The antibody Fv covered a surface of the ribosomal processing cysteine protease Prp, from Eubacteriales, made up of one face of a helix, the loop that followed it, and the neighbouring β-strands. Hydrophobic side chains lay there among charged and polar ones.

Target sequence: MISVIFQRKEEKIVSFNISGHAESVDEGYDLVCCAVSAISITIANGITEILNIDAPTKVKDGFLSLCLEGISKAKVEECQVLLETMLLGLKNVEYSYGDYINIIVEEV

Starting design: VH: QVQLVQSGAEVKKPGASVKVSCKAFGYTFRLNRIHWVRQAPGQGLEWVGWIILNNDNTNYAQKFQGRVTMTRDTSISTAYMELSRLRSDDTAVYYCARDGFDYNGLVIWGQGTMVTVSS VL: DIQMTQSPSSVSASVGDRVTIACRASESITRALNWYQQRPGKAPQLLIYAARSLLSGVPSRFSGSGSGTDFTLTINSLQPEDFATYYCQQYFGRRGTFGGGTKLEIK

This is the structural model for those sequences.
Amino acid sequence: MISVIFQRKEEKIVSFNISGHAESVDEGYDLVCCAVSAISITIANGITEILNIDAPTKVKDGFLSLCLEGISKAKVEECQVLLETMLLGLKNVEYSYGDYINIIVEEV
Amino acid sequence: QVQLVQSGAEVKKPGASVKVSCKAFGYTFRLNRIHWVRQAPGQGLEWVGWIILNNDNTNYAQKFQGRVTMTRDTSISTAYMELSRLRSDDTAVYYCARDGFDYNGLVIWGQGTMVTVSS
Amino acid sequence: DIQMTQSPSSVSASVGDRVTIACRASESITRALNWYQQRPGKAPQLLIYAARSLLSGVPSRFSGSGSGTDFTLTINSLQPEDFATYYCQQYFGRRGTFGGGTKLEIK
């Protein structure tokens, strides 16, 4: 099961945390893991490489997180289209593959 | 702003089928599910299934697999639940409810439809 | 399907008391847990989502906690309008399941 947690503060997405494995296949090419990685890594890179926002990120095998703590309110606003698009894309994966991914959105 | 209005009470004999409707008012395009939840008199809530209004995907509780069909008609913003081969223990109030995109919980509930199965 | 077990099945308490209701999942559901209030003759109403997040308009005397398999709903300073049945629901994976309910009676 892939676990995805988004945190909102004052209606803005301020962090995400993705962990775990889908376990949808015998091995090699887990399509759920591939879809989640493609969406999430693309959005994280959009924030750090395209918007040039120095958001703390962690990347490990089976783990990706990004946090906007300490980032100016203006730059947090710049990230919202990307972060909301990420949530939408992962919700689409959850609708199709809900046995392998779970998404929680919580207020902090 | 979204309101769910269900069809009226039904009385059926064992072996028949029932189809309950759930019309959405104020609905906008979103990736939301319509859930069906029932409650027998004096009993707890029992999840029946959901349907995604955008693409017609469904998911049913194992208990109802093979007896329940959920459909929708997007032209009139209406979801349907049909339960076949009714038996007396299907007597319940049937609710439709919509989850919230962020909340992941059932935020909008219909008023309920009483379905009574008796000889 | 993930089984949800609620306890107690009923509880009696006085206005002003603190009440705690427990919900246990048959396997880890992380924080994918909702709490509902149902007053007699009414549809259920969502109180808490994601185990601990209050829905807008829900009084702050309600709180939720837990992660994994064990969850609680706490009502601080119980009010007369809190007389109702409370249900937990998991939404981990594609199939939601409800707990058996806890009826709260005010003495």

All structures and binding effects described here came from computation, not experiment. The prefixes H: and L: mark the binder's heavy and light chains, unprefixed residues belong to the target, and numbering runs sequentially along each chain.

## L:Y91→F

The L:Y91→F mutation in CDR-L3 was predicted to enhance affinity over the starting design. Tyrosine had only grazed N102, I103 and I104, and phenylalanine grazed N102 alone. Elsewhere, H:N104 lost its hydrogen bond to the I103 backbone, and H:R33 came close to the like-charged K91. These contacts did not explain the gain. The mutant became the current lead.

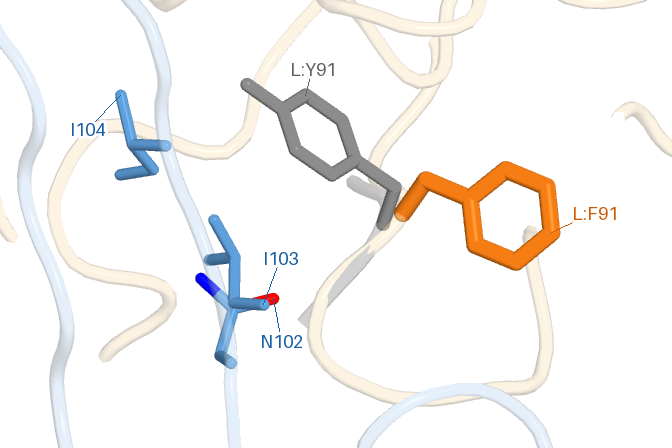
L:Y91→F beside N102, I103 and I104, with the old side chain gray, the new one orange and target residues blue. Dashes in these pictures mark polar contacts in a single prediction; the text follows the consensus of the predictions, so the two can differ.

## H:N32→V

For the binder carrying H:N32→V, modelled association was on par with the current lead. This CDR-H1 asparagine had brushed Y95, while valine made no lasting contact with the target. So light a touch apparently contributed little, and the lead was unchanged.

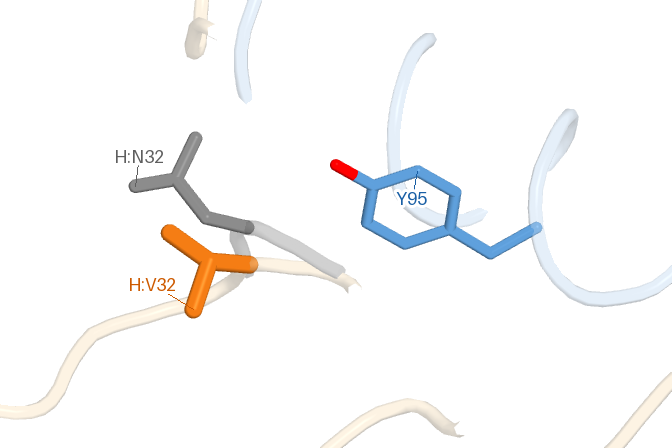
H:N32→V shown with Y95.

## L:T30→I

Tighter binding was computed for L:T30→I in CDR-L1. Threonine had scarcely reached N102 and I104, whereas isoleucine packed against I104. In addition, L:A50 settled against E106, and L:R94 gained a hydrogen bond to the S96 backbone. A larger, nonpolar side chain probably made a better partner for the hydrophobic I104. The mutation was carried forward.

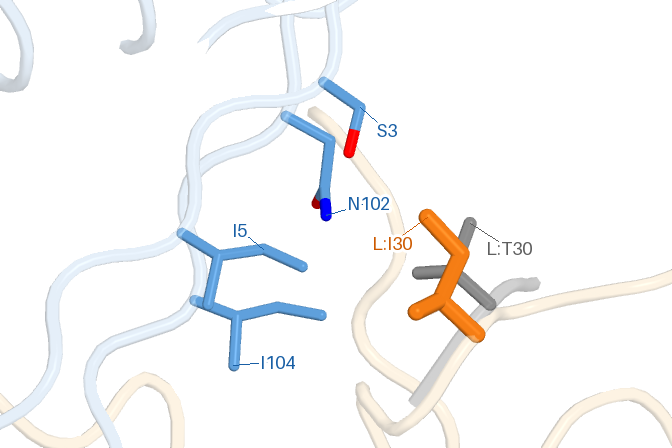
L:T30→I with S3, I5, N102 and I104.

## L:F92→Y

With L:F92→Y, the modelled complex seemed just as tightly bound. Either ring at this CDR-L3 position rested on M1 and N102, and the added hydroxyl found no new partner. The hydrogen bond from L:R94 to the S96 backbone disappeared without evident cost. Phenylalanine was retained.

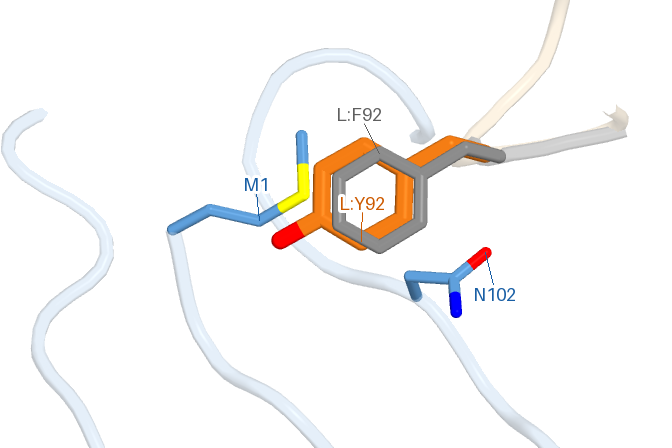
L:F92→Y beside M1 and N102.

## H:R33→Y

Against the current lead, H:R33→Y was predicted to bind more weakly. The CDR-H1 arginine had lain against Y95, close to the positive charge of K91. Tyrosine kept the packing, removed the like-charge pairing and hydrogen-bonded to the E94 backbone, while H:N104 regained its bond to the I103 backbone. However, L:R94 lost both its bond to the S96 backbone and its salt bridge with D99. Those losses may have outweighed the local gains, and the mutant was set aside.

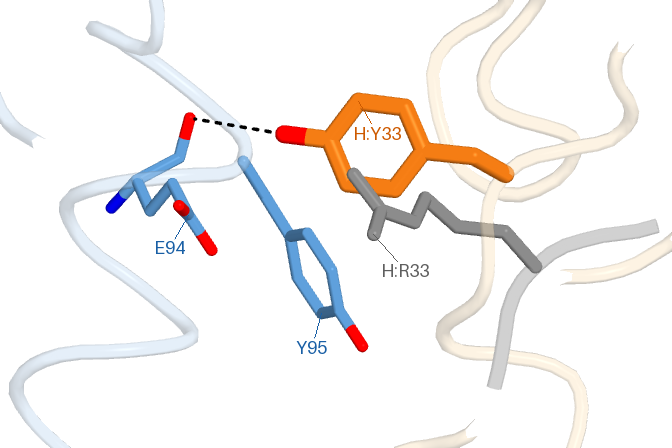
H:R33→Y with E94 and Y95.

## H:I52→L

In the modelled complex, H:I52→L was an affinity-enhancing change. Both isomers packed against Y95 from CDR-H2, so the contacts alone did not account for the difference. Leucine branches farther from the backbone and may have fitted the ring more comfortably. It joined the current lead.

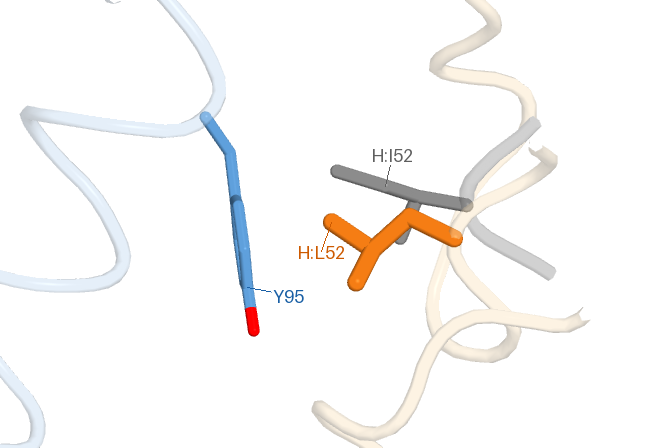
H:I52→L beside Y95.

## H:D99→I

For the H:D99→I mutant, predicted association was strongly disfavored relative to the current lead. This CDR-H3 aspartate had made no stable contact with the target, yet with isoleucine the binder could not be placed with confidence. The aspartate may have supported the shape of its loop, though no reliable structure was available to show the cause. The mutation was dropped.

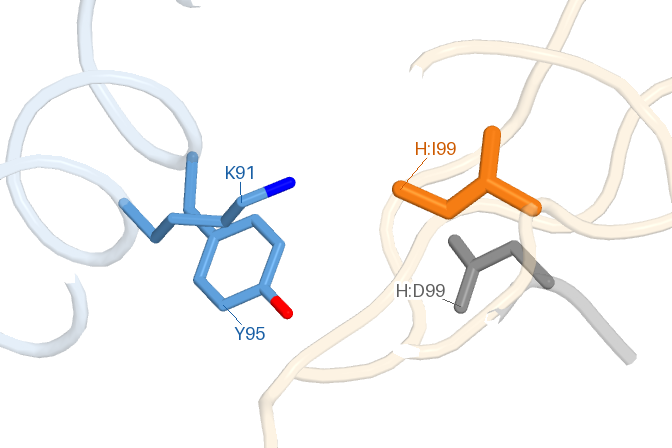
H:D99→I shown with K91 and Y95.

## H:L31→M

Computed binding was essentially unaltered by H:L31→M. Leucine in CDR-H1 had rested on L88 and hydrogen-bonded through its backbone to Y95. Methionine preserved both interactions and added packing against Y95, a gain perhaps offset by the cost of ordering a more flexible side chain. The lead kept leucine.

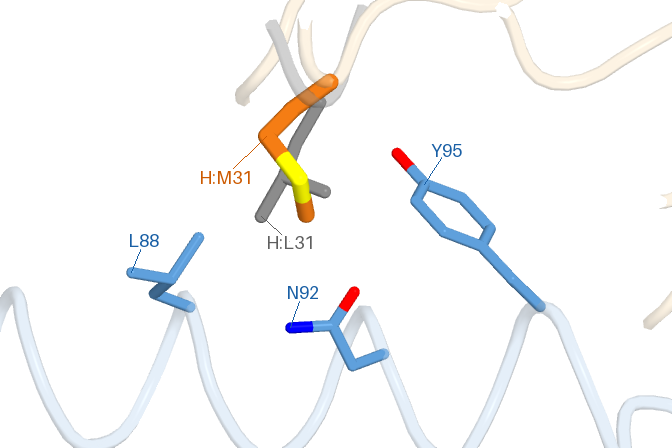
H:L31→M with L88, N92 and Y95.

## L:R94→Y

With L:R94→Y, the predicted complex seemed far more loosely bound. The CDR-L3 arginine had lain against G98 and formed a salt bridge with D99 in the target's loop. Tyrosine packed against both and hydrogen-bonded to D99, and H:R33 no longer sat near K91. A neutral hydrogen bond was apparently a poor substitute for the charge pair, so arginine stayed.

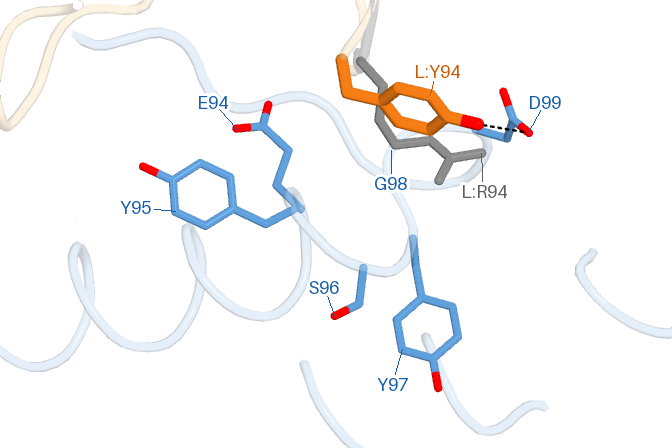
L:R94→Y with the target segment from E94 to D99.

## L:A50→S

L:A50→S and the current lead were equivalent in predicted affinity. Alanine in CDR-L2 had packed against E106, whereas serine hydrogen-bonded to the V105 backbone. One modest interaction seemed to have been traded for another, and the mutation was not kept.

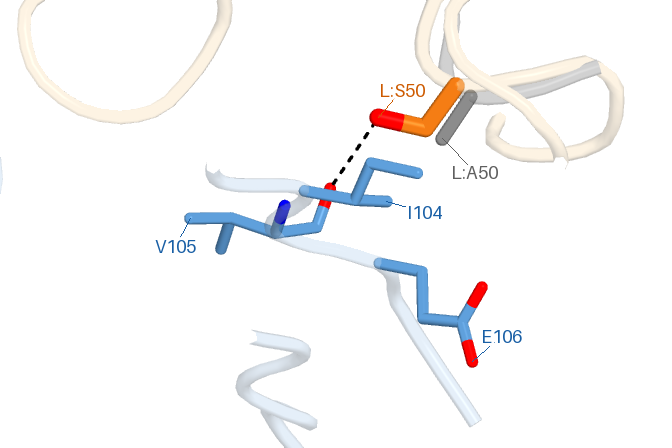
L:A50→S beside I104, V105 and E106.

## H:D99→F

The H:D99→F mutation sharply reduced predicted affinity. Neither side chain held a steady contact with the target, but nearby H:F101 lost its packing against L87 and K91 on the helix. Separation of H:R33 from K91 did not compensate. Together with the isoleucine mutant, this suggested that the aspartate organized CDR-H3 in a way these hydrophobic residues could not. It remained in the lead.

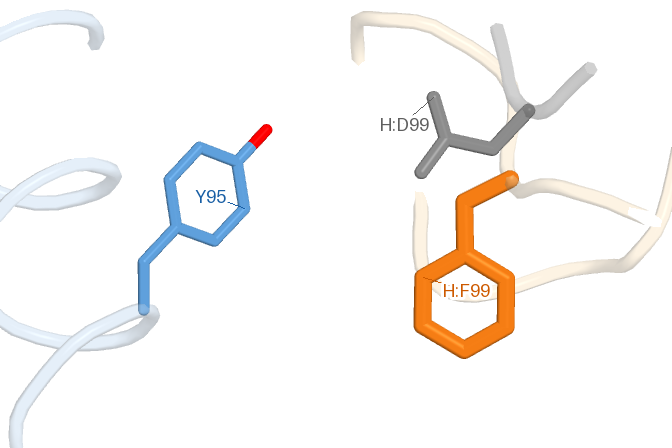
H:D99→F shown with Y95.

## H:L31→Y

For the binder carrying H:L31→Y, computed association roughly matched the current lead. Tyrosine gave up leucine's packing on L88 and the backbone hydrogen bond to Y95, and merely skimmed N92 and Y95. The contacts did not explain why this cost so little, although methionine had also pointed to a tolerant position. Leucine was again retained.

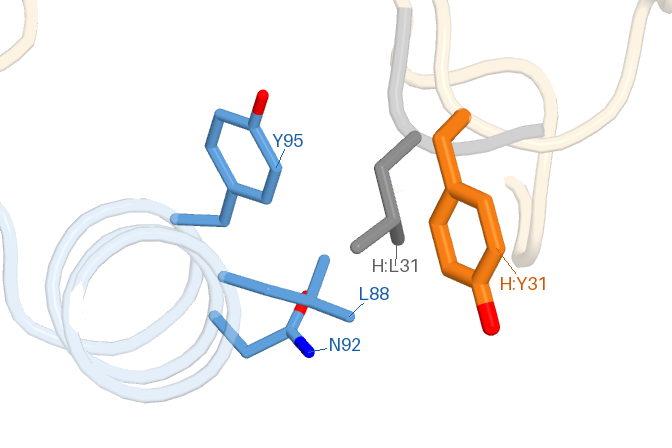
H:L31→Y with L88, N92 and Y95.

## L:R31→D

Much weaker binding was computed for L:R31→D. The CDR-L1 arginine had formed a salt bridge with E106, and the aspartate mutant yielded no dependable bound arrangement. Reversing the charge plausibly turned attraction into repulsion. The mutant was discarded.

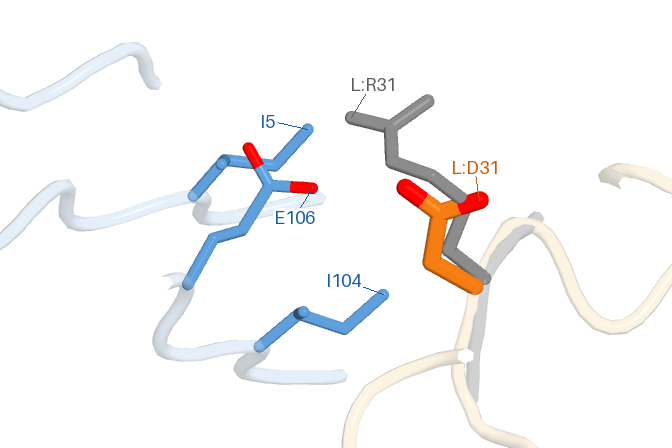
L:R31→D shown with I5, I104 and E106.

## L:R31→L

With L:R31→L, the modelled complex seemed more loosely bound. Leucine exchanged the E106 salt bridge for packing against I104, and H:D102 gained packing against R8. Since leucine brought no repelling charge, the result implied that the salt bridge itself was valuable. The lead kept arginine.

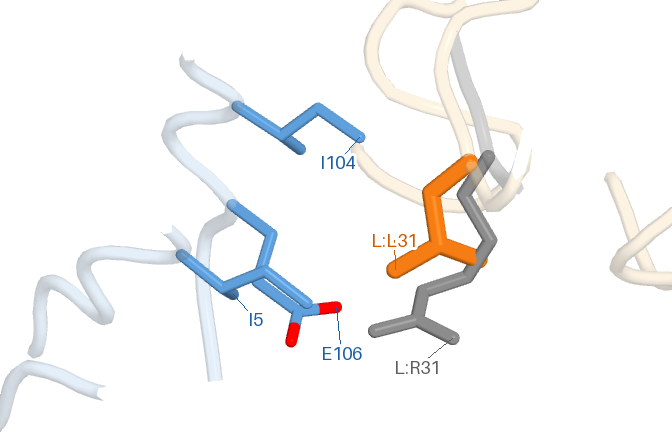
L:R31→L beside I5, I104 and E106.

## L:I30→T

Compared with the current lead, the reversion L:I30→T was weaker in predicted binding. Isoleucine's packing on I104 gave way to glancing contact with N102 and I104. L:A32 also lost its packing on I104, as did L:A50 on E106. Isoleucine thus appeared to help seat its neighbours along the strand, and it was retained.

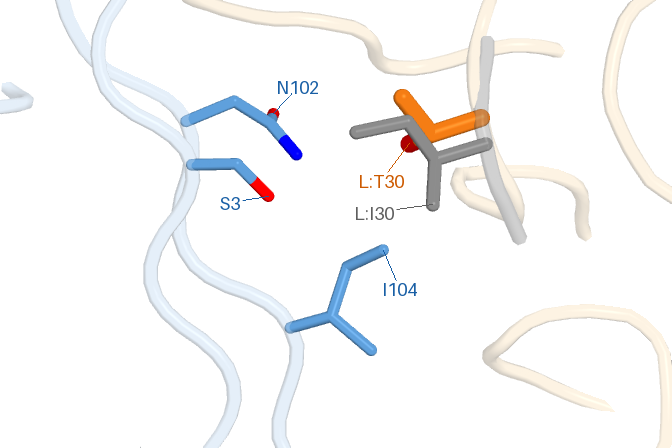
L:I30→T with S3, N102 and I104.

## L:G96→W

The L:G96→W mutation in CDR-L3 was computed to enhance affinity. Neither glycine nor tryptophan made sustained contact with the target. Elsewhere, H:N104 recovered its hydrogen bond to the I103 backbone, L:F91 packed against I104 and L:R94 against D99, while the L:G93 backbone lost a hydrogen bond to N102. The large ring probably acted indirectly, perhaps by bracing the binding loops. This mutant became the current lead.

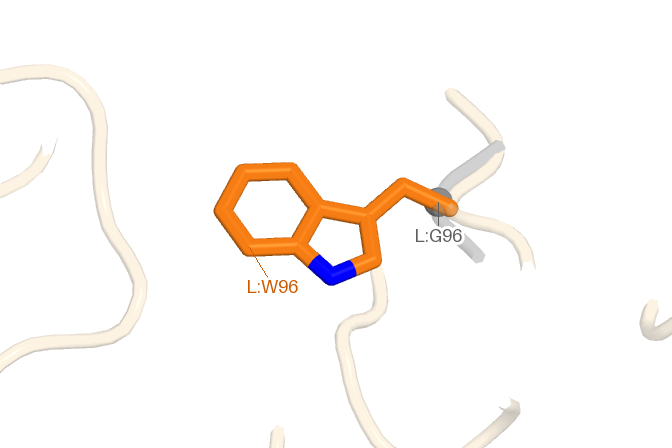
L:G96→W, with no target residue near enough to be drawn.

## L:R94→K

For the L:R94→K mutant, predicted association was level with the current lead. Lysine preserved arginine's packing and salt bridge with D99 and also lay against G98. Set beside the tyrosine mutant, this suggested that positive charge mattered more than the exact group carrying it. Arginine remained in place.

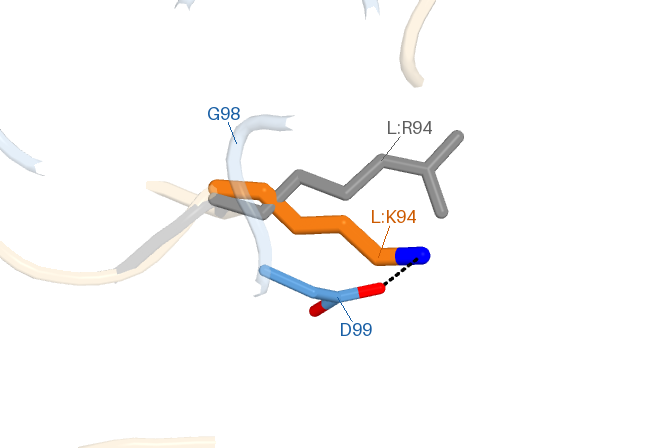
L:R94→K beside the target's G98 and D99.

## L:R31→W

Far weaker binding was computed for L:R31→W. Tryptophan packed against I5 and I104 and replaced the E106 salt bridge with a hydrogen bond, while H:D102 gained packing against R8. As with leucine, added hydrophobic contact apparently could not repay the lost charge pair, although the contacts did not show why the penalty was greater here. The mutation was not adopted.

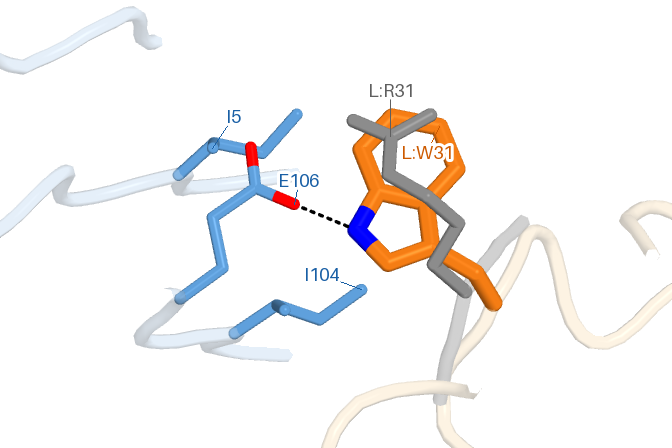
L:R31→W with I5, I104 and E106.

## The final design and the target's preferences

The best design combined L:Y91→F, L:T30→I, H:I52→L and L:G96→W. It was predicted to bind far better than the starting design, and its interface was modelled with confidence.

Final design: VH: QVQLVQSGAEVKKPGASVKVSCKAFGYTFRLNRIHWVRQAPGQGLEWVGWILLNNDNTNYAQKFQGRVTMTRDTSISTAYMELSRLRSDDTAVYYCARDGFDYNGLVIWGQGTMVTVSS VL: DIQMTQSPSSVSASVGDRVTIACRASESIIRALNWYQQRPGKAPQLLIYAARSLLSGVPSRFSGSGSGTDFTLTINSLQPEDFATYYCQQFFGRRWTFGGGTKLEIK

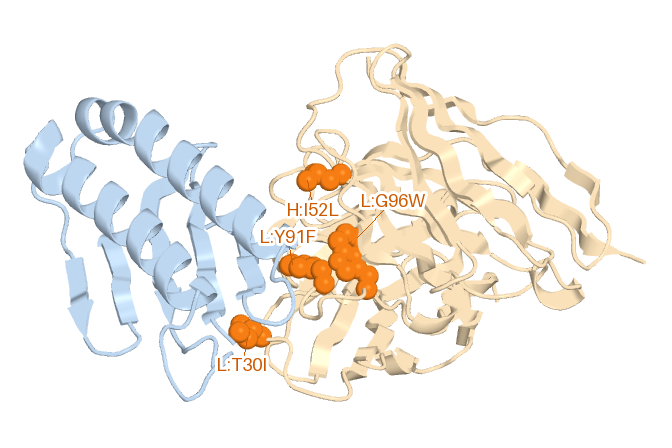
The whole final complex, with the target pale blue, the binder pale orange and side chains that differ from the start as orange spheres.

The predictions favored positive side chains opposite the target's acids: arginine at L:31 for E106, and arginine or lysine at L:94 for D99. They also favored nonpolar packing around I104, supplied by L:I30, L:A32 and L:F91, and around Y95, where H:L52 lay alongside H:W50 and H:R33. From CDR-H3, H:F101 covered L87, L88 and K91, H:D102 paired with R8, and H:N104 hydrogen-bonded to K91 and the I103 backbone, although these positions were never varied. Away from direct contact, aspartate was preferred at H:99 and tryptophan at L:96.

The substitutions tried at H:31, H:32, L:50 and L:92 made little predicted difference. The changes to avoid, by these predictions, were hydrophobic replacements of H:D99, tyrosine at H:33, threonine at L:30, and loss of positive charge at L:31 or L:94, even when the replacement offered more packing or a hydrogen bond.